Client: A lone tryptophan sits in the site we are aiming at, on a DNA-damage-inducible protein D family protein from Bacillota. The binder is an 85-residue minibinder.

Target: MKTEEDLVCGDIKQWNQLLVETAHDAGVITNEEFAIFQNAGYMGLYGGLDVEDIHDRKGLTARQRILDYMGSIELIVNLFRISQTEEKLRKDKVESAEAATKVHYSVGKEVRSAIEKIGGTMPEDLPVPEKSIQQIEKEQMKRLKDKAKKGKLMLDE

Starting binder: SLSPEDFERFERAYDRAREIMKNFPGSGSTRQVAKRALIVVGMSGDEELFAAAESEARDAANDPEGILRVSLRLVREAEERLRRQ

In silico complex, binder last:
């Protein structure tokens, strides 16, 4: 059904897009407001580090995005942050950028507290994958396209 | 680096998790976290851990903090077992 590419990164991409849409409906309108909103969630989860701090800590180039360079544990905690924030904004009918930003920060902090309670590694200390999720997706998609182009008989034979 | 064998293993883990999710309680975010955890645990090949993961995730399905806690512990255990393989 889904490609391996979709399984690796599809859920977090889909939820991130839904969060952006819900935040917009909640009053986060300008690019500046979105930047503040997004940084708040990361600061809550990553112990005060904002997007730029995390980017630098991961050793990424200017074109590389932090969301694309996460291992399994980091993906799960960020997926939880994104989806819980989306649900709270929608259920609480949040209607201002300031309120939405506060919700995002609070959810980030709550997720961080849960990691601490189980003795987990903080997200800023997790290993950084060498390949982006997007790069892995492109390589897998190329293999699938090569199979389809050559046909099963060529690949099996 | 995903070998054809690893890809087939991943696909099987995905299908197993998907079947469990068909009648999984909870909503939106808790279901997504549980699904991801079950996929990773399924990749480990440890059937005892997988059965425990399903049971623990169901028990926590209506508790957002609980499901996060269960999922993180299970994934950590699964990744440890994968390292020993």
């Amino acid at each position: 059904m889904k490609t391996e590419e979709d399984l690796v990164c599809g859920d977090i991409k889909q939820w991130n897009q839904l969060l952006v849409e819900t935040a917009h409906d909640a009053g986060v309108i300008t690019n500046e407001e979105f930047a503040i909103f997004q940084n708040a969630g990361y600061m809550g989860l990553y112990g005060g580090l904002d997007v730029e701090d995390i980017h630098d800590r991961k050793g990424l180039t200017a074109r590389q995005r932090i969301l694309d360079y996460m291992g399994s544990i980091e993906l799960i905690v960020n997926l939880f942050r994104i989806s819980q924030t989306e649900e709270k904004l929608r259920k609480d009918k949040v209607e201002s950028a300031e309120a939405a930003t506060k919700v995002h920060y609070s959810v980030g902090k709550e997720v961080r507290s849960a990691i601490e309670k189980i003795g987990g590694t903080m997200p800023e200390d997790l290993p950084v994958p060498e390949k982006s999720i997007q790069q892995i997706e492109k390589e897998q998609m190329k293999r699938l396209k090569d199979k389809a182009k050559k046909g099963k008989l060529m690949l099996d034979e | 680096s995903l070998s054809p064998e690893d890809f087939e293993r991943f696909e099987r883990a995905y299908d197993r998790a998907r079947e469990i999710m068909k009648n999984f309680p909870g909503s939106g975010s808790t279901r997504q976290v549980a699904k991801r955890a079950l996929i990773v645990v399924g990749m480990s090949g440890d059937e005892e851990l997988f059965a425990a993961a399903e049971s623990e995730a169901r028990d926590a399905a209506n508790d957002p903090e609980g499901i996060l806690r269960v999922s993180l512990r299970l994934v950590r255990e699964a990744e440890e077992r994968l390292r020993r393989q």

Consultant: Every structure and outcome here comes from a predictive model, and none from a binding measurement. Each candidate is judged against the baseline, the best design so far.

Client: What do the substitutions L68K and E79T do in the binder's fourth helix?

Consultant: The model rates this candidate less likely to bind. Neither it nor the start has a dependable pose, so contacts cannot say why. The start remains the baseline.

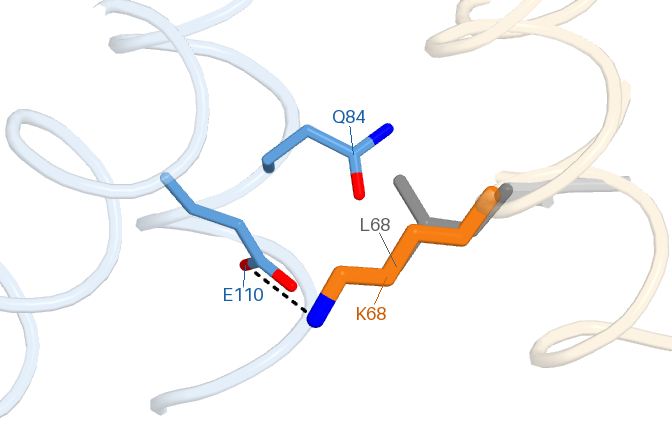
L68K near target Gln84 and Glu110, with the old binder overlaid on the new pose, the old side chain gray, the new one orange and the target blue. Only one of the repeated predictions is pictured each time, with dashes for its possible hydrogen bonds; only those that persist from model to model count as bonds in the text.

Client: And F7I, E65L and R69I?

Consultant: Predicted binding becomes more likely, and all three are kept. A definite pose emerges: Ile7 rests against target Arg143, Ile69 against target Ile118, and Leu65 grazes target Phe80 and Ala114. Removing charges from the fourth helix may suit that greasy surface, though no substitution can take sole credit.

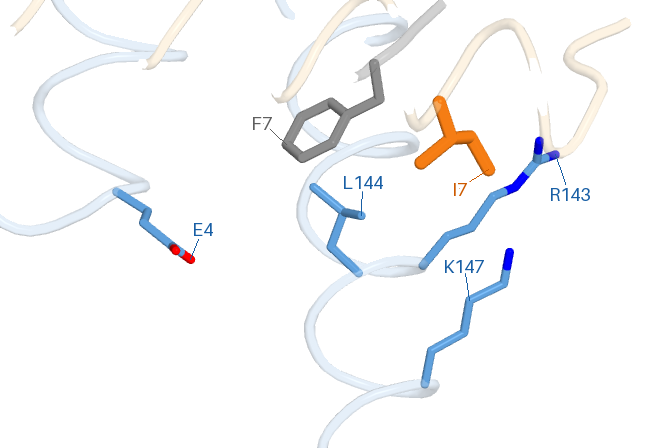
F7I with target Arg143, Leu144 and Lys147.

Client: How about S1N with V75A?

Consultant: This pair is more likely to bind, by the model, and is adopted. Asn1 only brushes target Lys131. Val75 sits against target Ser72 and Ile76, whereas the smaller alanine skims Ile73 and Ile76. Binder Phe10 also reaches target Ile136, so the helix may settle better with less bulk.

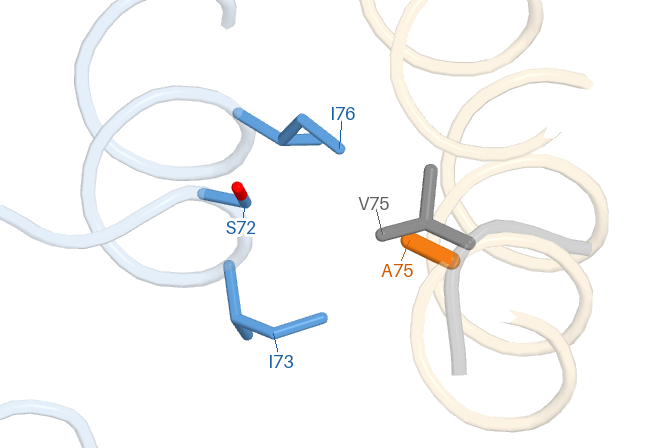
V75A with target Ser72, Ile73 and Ile76.

Client: What about S29Q, R36N and A75L?

Consultant: The modelled chance of binding falls sharply, and no reliable pose remains. In the baseline, Ser29 hydrogen-bonds to target Gln84, and Arg36 forms a salt bridge with target Glu137 while leaning on Ile76. Asparagine lacks that charge and reach, and the other two substitutions add bulk. Any could be responsible.

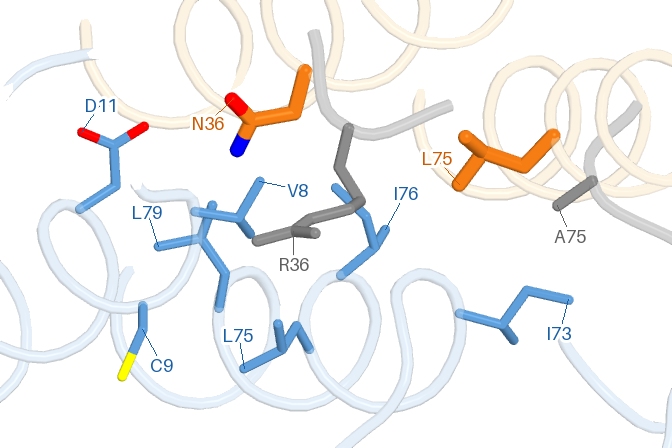
R36N and A75L with target Asp11, Ile73, Ile76 and Leu79.

Client: Suppose we pair I7F with V33I?

Consultant: Binding is predicted to be less likely, so both are dropped. Position 7 keeps target Arg143 and trades Glu139 for Gln140, while Ile33 adds target Leu79 to Phe80. Nearby, binder Ser29 slips off target Ser83 and binder Gln32 off Trp15, the tryptophan. The larger residue at 33 may be nudging the second helix.

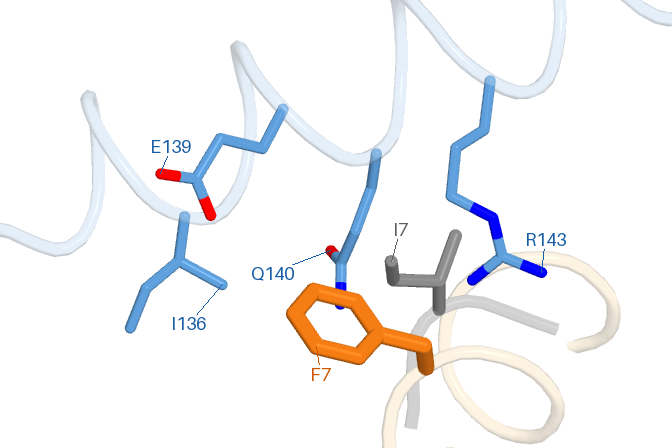
I7F with target Glu139, Gln140 and Arg143.

Client: What happens with I39M, I69D and R76Y?

Consultant: The model finds them more likely to bind, and they enter the baseline. Met39 reaches target Val8, where isoleucine has no lasting contact. Asp69 exchanges packing on target Lys117 and Ile118 for a salt bridge with that lysine. Arg76 offers a hydrogen bond to the target's Ile118 backbone; tyrosine bonds to the Thr121 backbone instead and lies against Ile73, Ile118 and Gly120. A ring with a polar tip plausibly suits this spot, but the credit is shared.

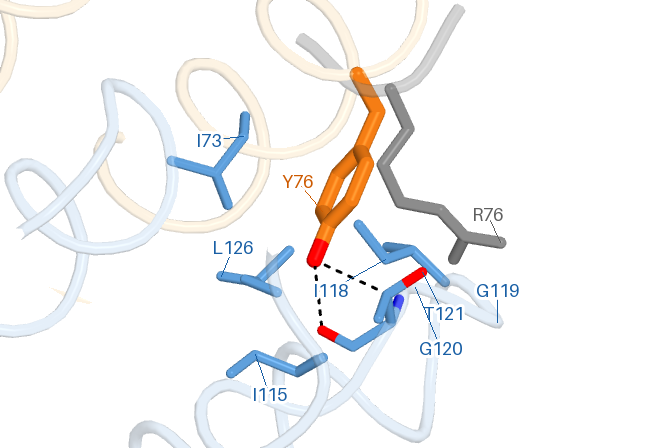
R76Y with target Ile73, Ile118, Gly120 and Thr121.

Client: And L2E, Q32K and L72M?

Consultant: That candidate is far less likely to bind, by the model. Position 2 leaves target Gln140 for a salt bridge with Arg143, and Lys32 keeps target Trp15 but loses Leu79. Met72 adds target Ile118 to leucine's Val77, Ala114 and Ile115. Meanwhile binder Pro64 and Leu68 lose target Gln84 and Ala114, hinting at a worse-seated helix despite the new contacts.

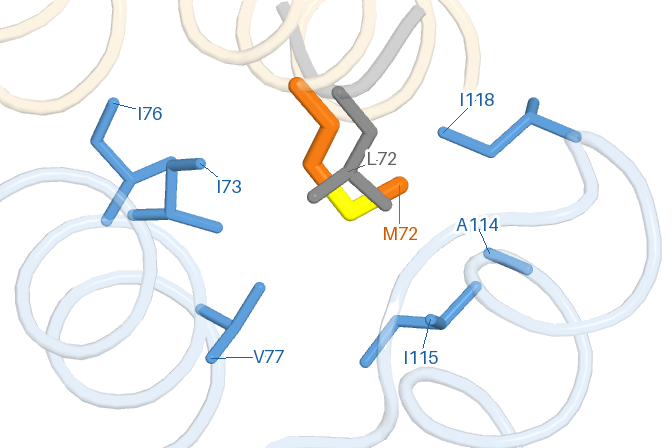
L72M with target Val77, Ala114, Ile115 and Ile118.

Client: What does Q32S do alone?

Consultant: It makes predicted binding more likely and is carried forward. Glutamine lies against target Trp15 and Leu79; serine gives up Leu79 but hydrogen-bonds to the tryptophan. Binder Leu72 also gains target Ile118. A short polar side chain seems to fit best beside that ring.

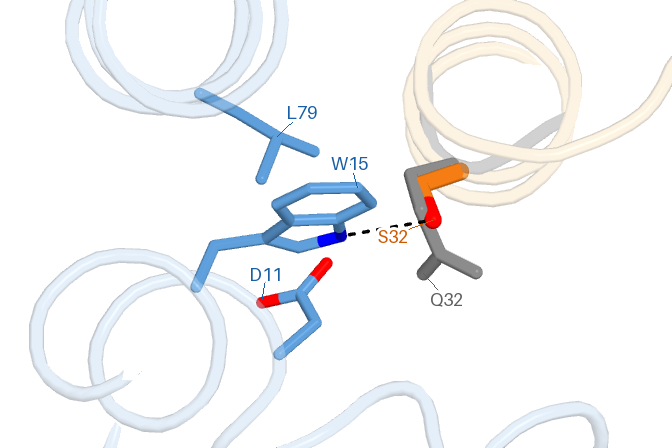
Q32S with target Asp11, Trp15 and Leu79.

Client: And L72P?

Consultant: The model makes binding much less likely. Leucine nestles among target Val77, Ala114, Ile115 and Ile118, while proline holds no lasting contact and the binder docks differently. Proline probably both empties that hydrophobic patch and distorts the helix, since it lacks a backbone NH.

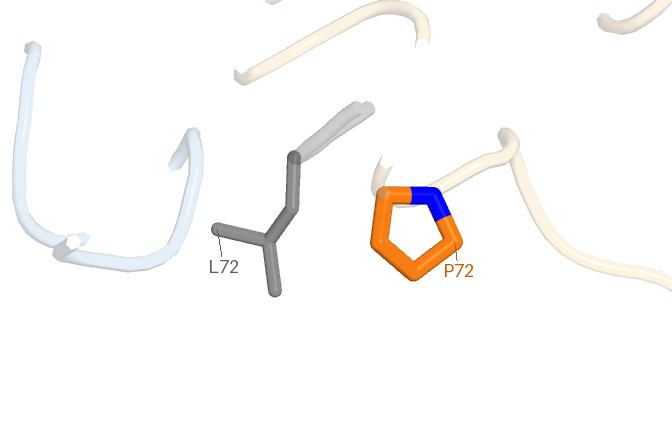
L72P, with the old binder overlaid on the new pose and no target residue near enough to draw.

Client: What about L72K with R73V?

Consultant: Far less likely to bind, the model says, and without a trustworthy pose. Arg73 merely grazes target Ile118, so the likelier cause is a charged lysine in leucine's nonpolar patch.

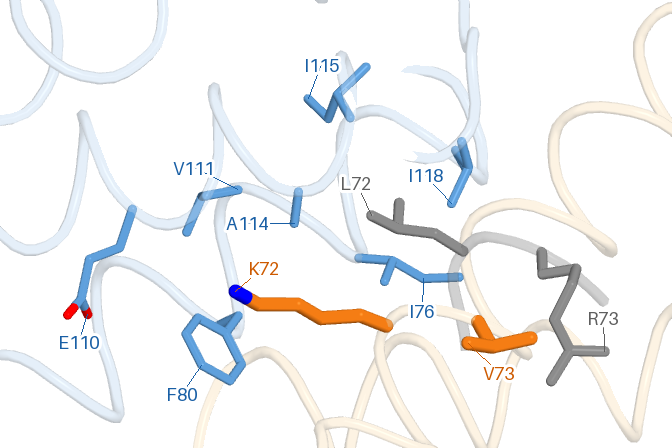
L72K and R73V overlaid on the baseline pose, near target Ala114, Ile115 and Ile118.

Client: How do R31L, L72W and A75K fare?

Consultant: The predicted likelihood of binding drops steeply, and no pose is dependable. Arg31 has no regular target partner to lose. Tryptophan may overfill Leu72's space, and lysine may be too long and polar where Ala75 skims target Ile73 and Ile76.

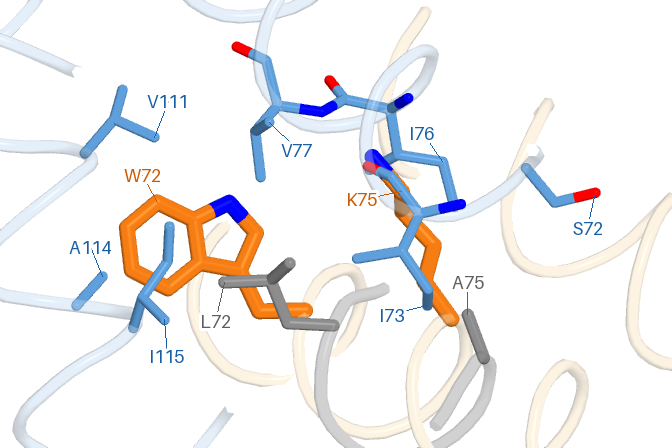
L72W and A75K overlaid on the baseline pose, near target Ile73, Ile76, Val77 and Ile115.

Client: And R18Y with R73W?

Consultant: They leave the design less likely to bind, by the model, so the baseline stands. Position 18 stays clear of the target, and position 73 still only brushes target Ile118. Binder Leu72 loses target Val77 and Ile118, and binder Val40 loses Ser72, so the rings may disturb existing packing.

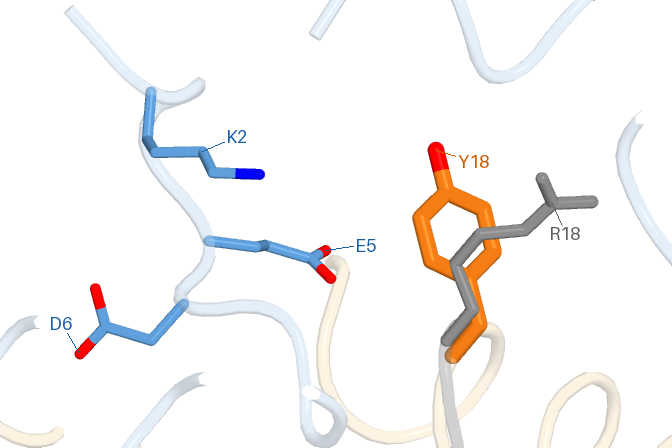
R18Y with target Lys2, Glu5 and Asp6.

Client: What of D6H, R18Q and K35F?

Consultant: Predicted binding is about as likely as before, and none is kept. His6 gains a hydrogen bond to target Gln140, Gln18 grazes target Cys9, and position 35 moves from target Val8 to Cys9. Binder Arg36 loses its salt bridge with target Asp11, which may offset those gains.

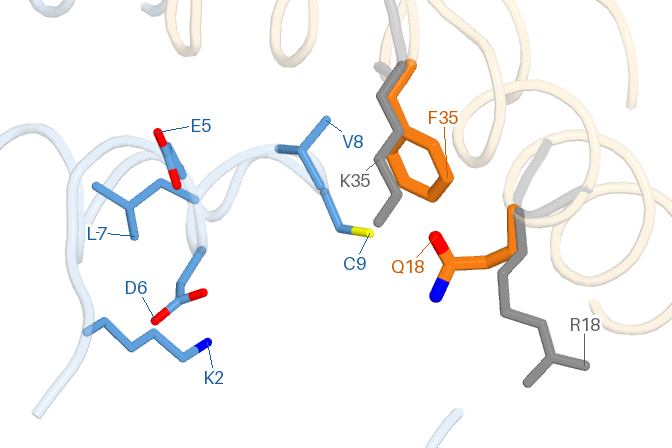
K35F and R18Q with target Leu7, Val8 and Cys9.

Client: And L2F?

Consultant: The model sees no real change, so leucine stays. It skims target Ile136, Gln140 and Arg143, whereas phenylalanine settles on Lys131, Gln135 and Ile136. Binder Phe10 and Tyr14 lose target Met141, so contact seems redistributed rather than improved.

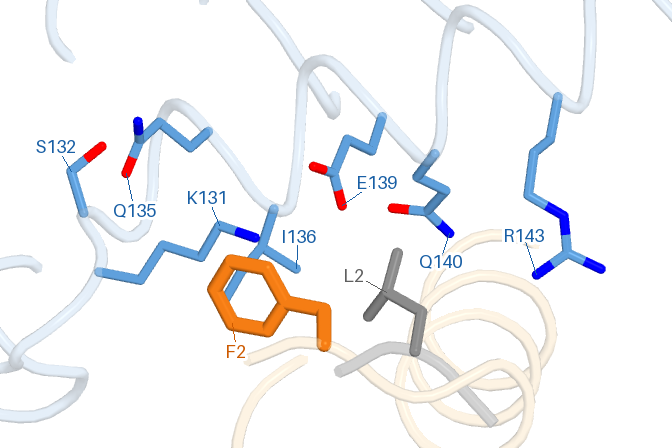
L2F with target Lys131, Gln135 and Ile136.

Client: What if I7F comes with A37V?

Consultant: This candidate is more likely to bind, by the model, and becomes the baseline. Phe7 adds target Leu144 to Arg143, and Val37 presses on target Ile76, which alanine hardly reaches. I7F fares worse alongside V33I on an earlier baseline, so either valine supplies the gain or phenylalanine's value depends on context.

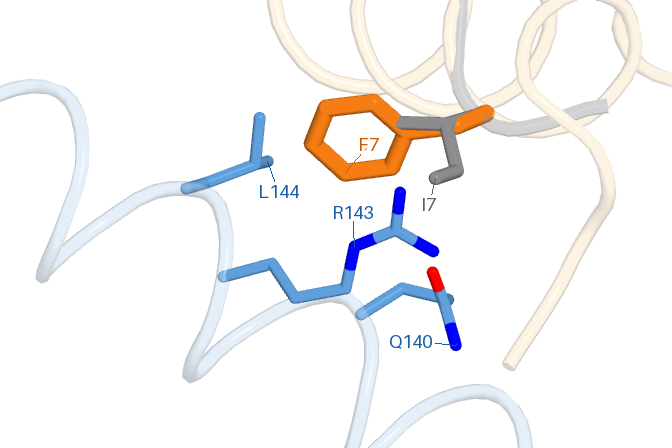
I7F with target Gln140, Arg143 and Leu144.

Client: How about L72M and Y76P?

Consultant: Modelled binding is less likely, and neither is kept. The pose shifts, and Met72 leaves target Val77 and Ala114 for Ile73 and Gly120. Pro76 retains only target Ile73, losing tyrosine's hydrogen bond and broad packing. Binder Ser27 and Gly28 also let go of target Glu87.

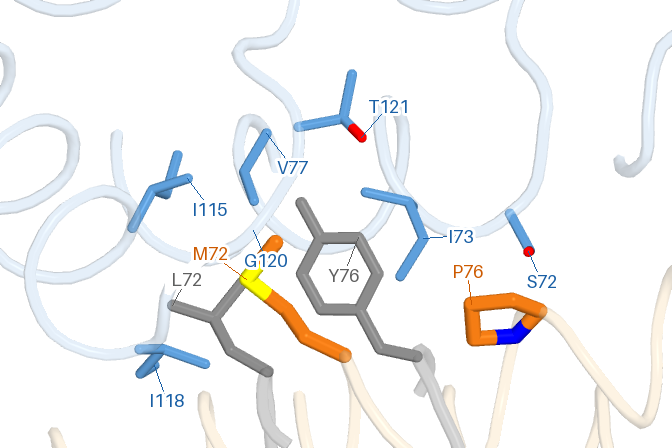
L72M and Y76P with target Ile73, Ile115, Ile118 and Thr121.

Client: And P64M?

Consultant: By the model, it is much less likely to bind. Both residues touch target Phe80 and Gln84, so local contacts do not explain it. However, the hydrogen bonds to target Glu87 and the salt bridge to Lys117 disappear. Proline's rigidity near the start of the helix may keep the binder aligned.

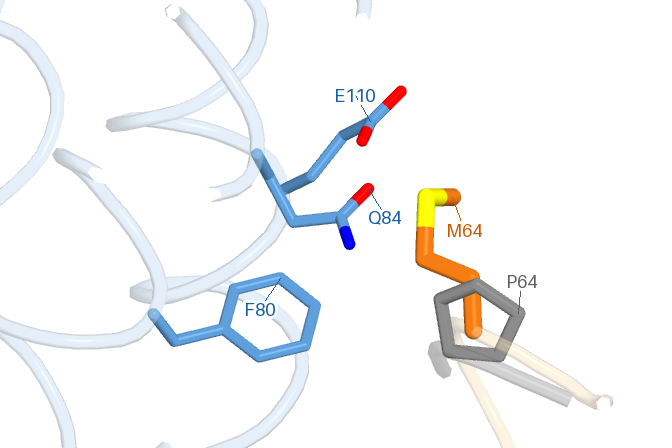
P64M with target Phe80, Gln84 and Glu110.

Client: Which design comes out best?

Consultant: The one produced by I7F and A37V. It has a confident predicted interface and is far more likely to bind than the start, by the model.

Its sequence is: NLSPEDFERFERAYDRAREIMKNFPGSGSTRSVAKRVLMVVGMSGDEELFAAAESEARDAANDPLGILDVSLRLAYEAEERLRRQ

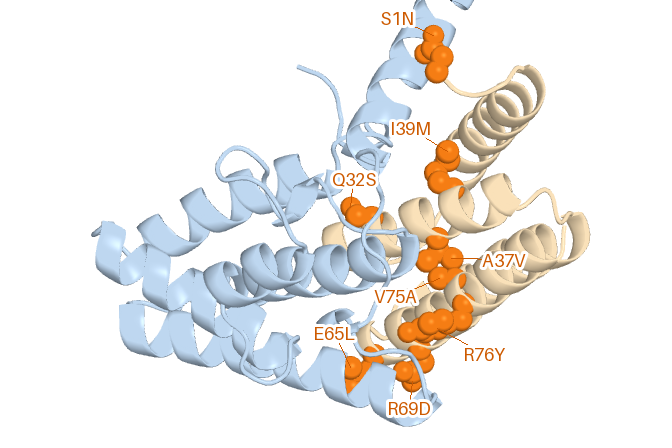
The final complex, with the target pale blue, the binder pale orange and side chains that differ from the start as orange spheres.

Client: So what does this target want from a binder?

Consultant: The predictions favor a hydrophobic center with polar anchors around it. On the fourth helix, Leu72 fills the target's Val77, Ala114, Ile115 and Ile118 patch, supported by Leu68, a rigid Pro64 and a small Ala75. Tyr76 reaches the target's Thr121 backbone, and an acidic residue at 69 meets target Lys117.

On the second helix, they favor Ser32 beside target Trp15, valines at 33 and 37 against target Phe80 and Ile76, and Arg36 bridging target Asp11 and Glu137. Binder Ser27, Gly28 and Ser29 hydrogen-bond to target Glu87. On the first helix, aromatics at 7, 10 and 14 surround target Leu144, and Glu11 pairs with target Lys147.

They disfavor proline at 72 and methionine at 64, each harmful alone. Candidates with other replacements of Leu72, bulk at 75, proline at 76, or changes to Ser29 and Arg36 also fare worse, though always with accompanying substitutions. Extra contacts at the edge tend to bring nothing when established ones are lost.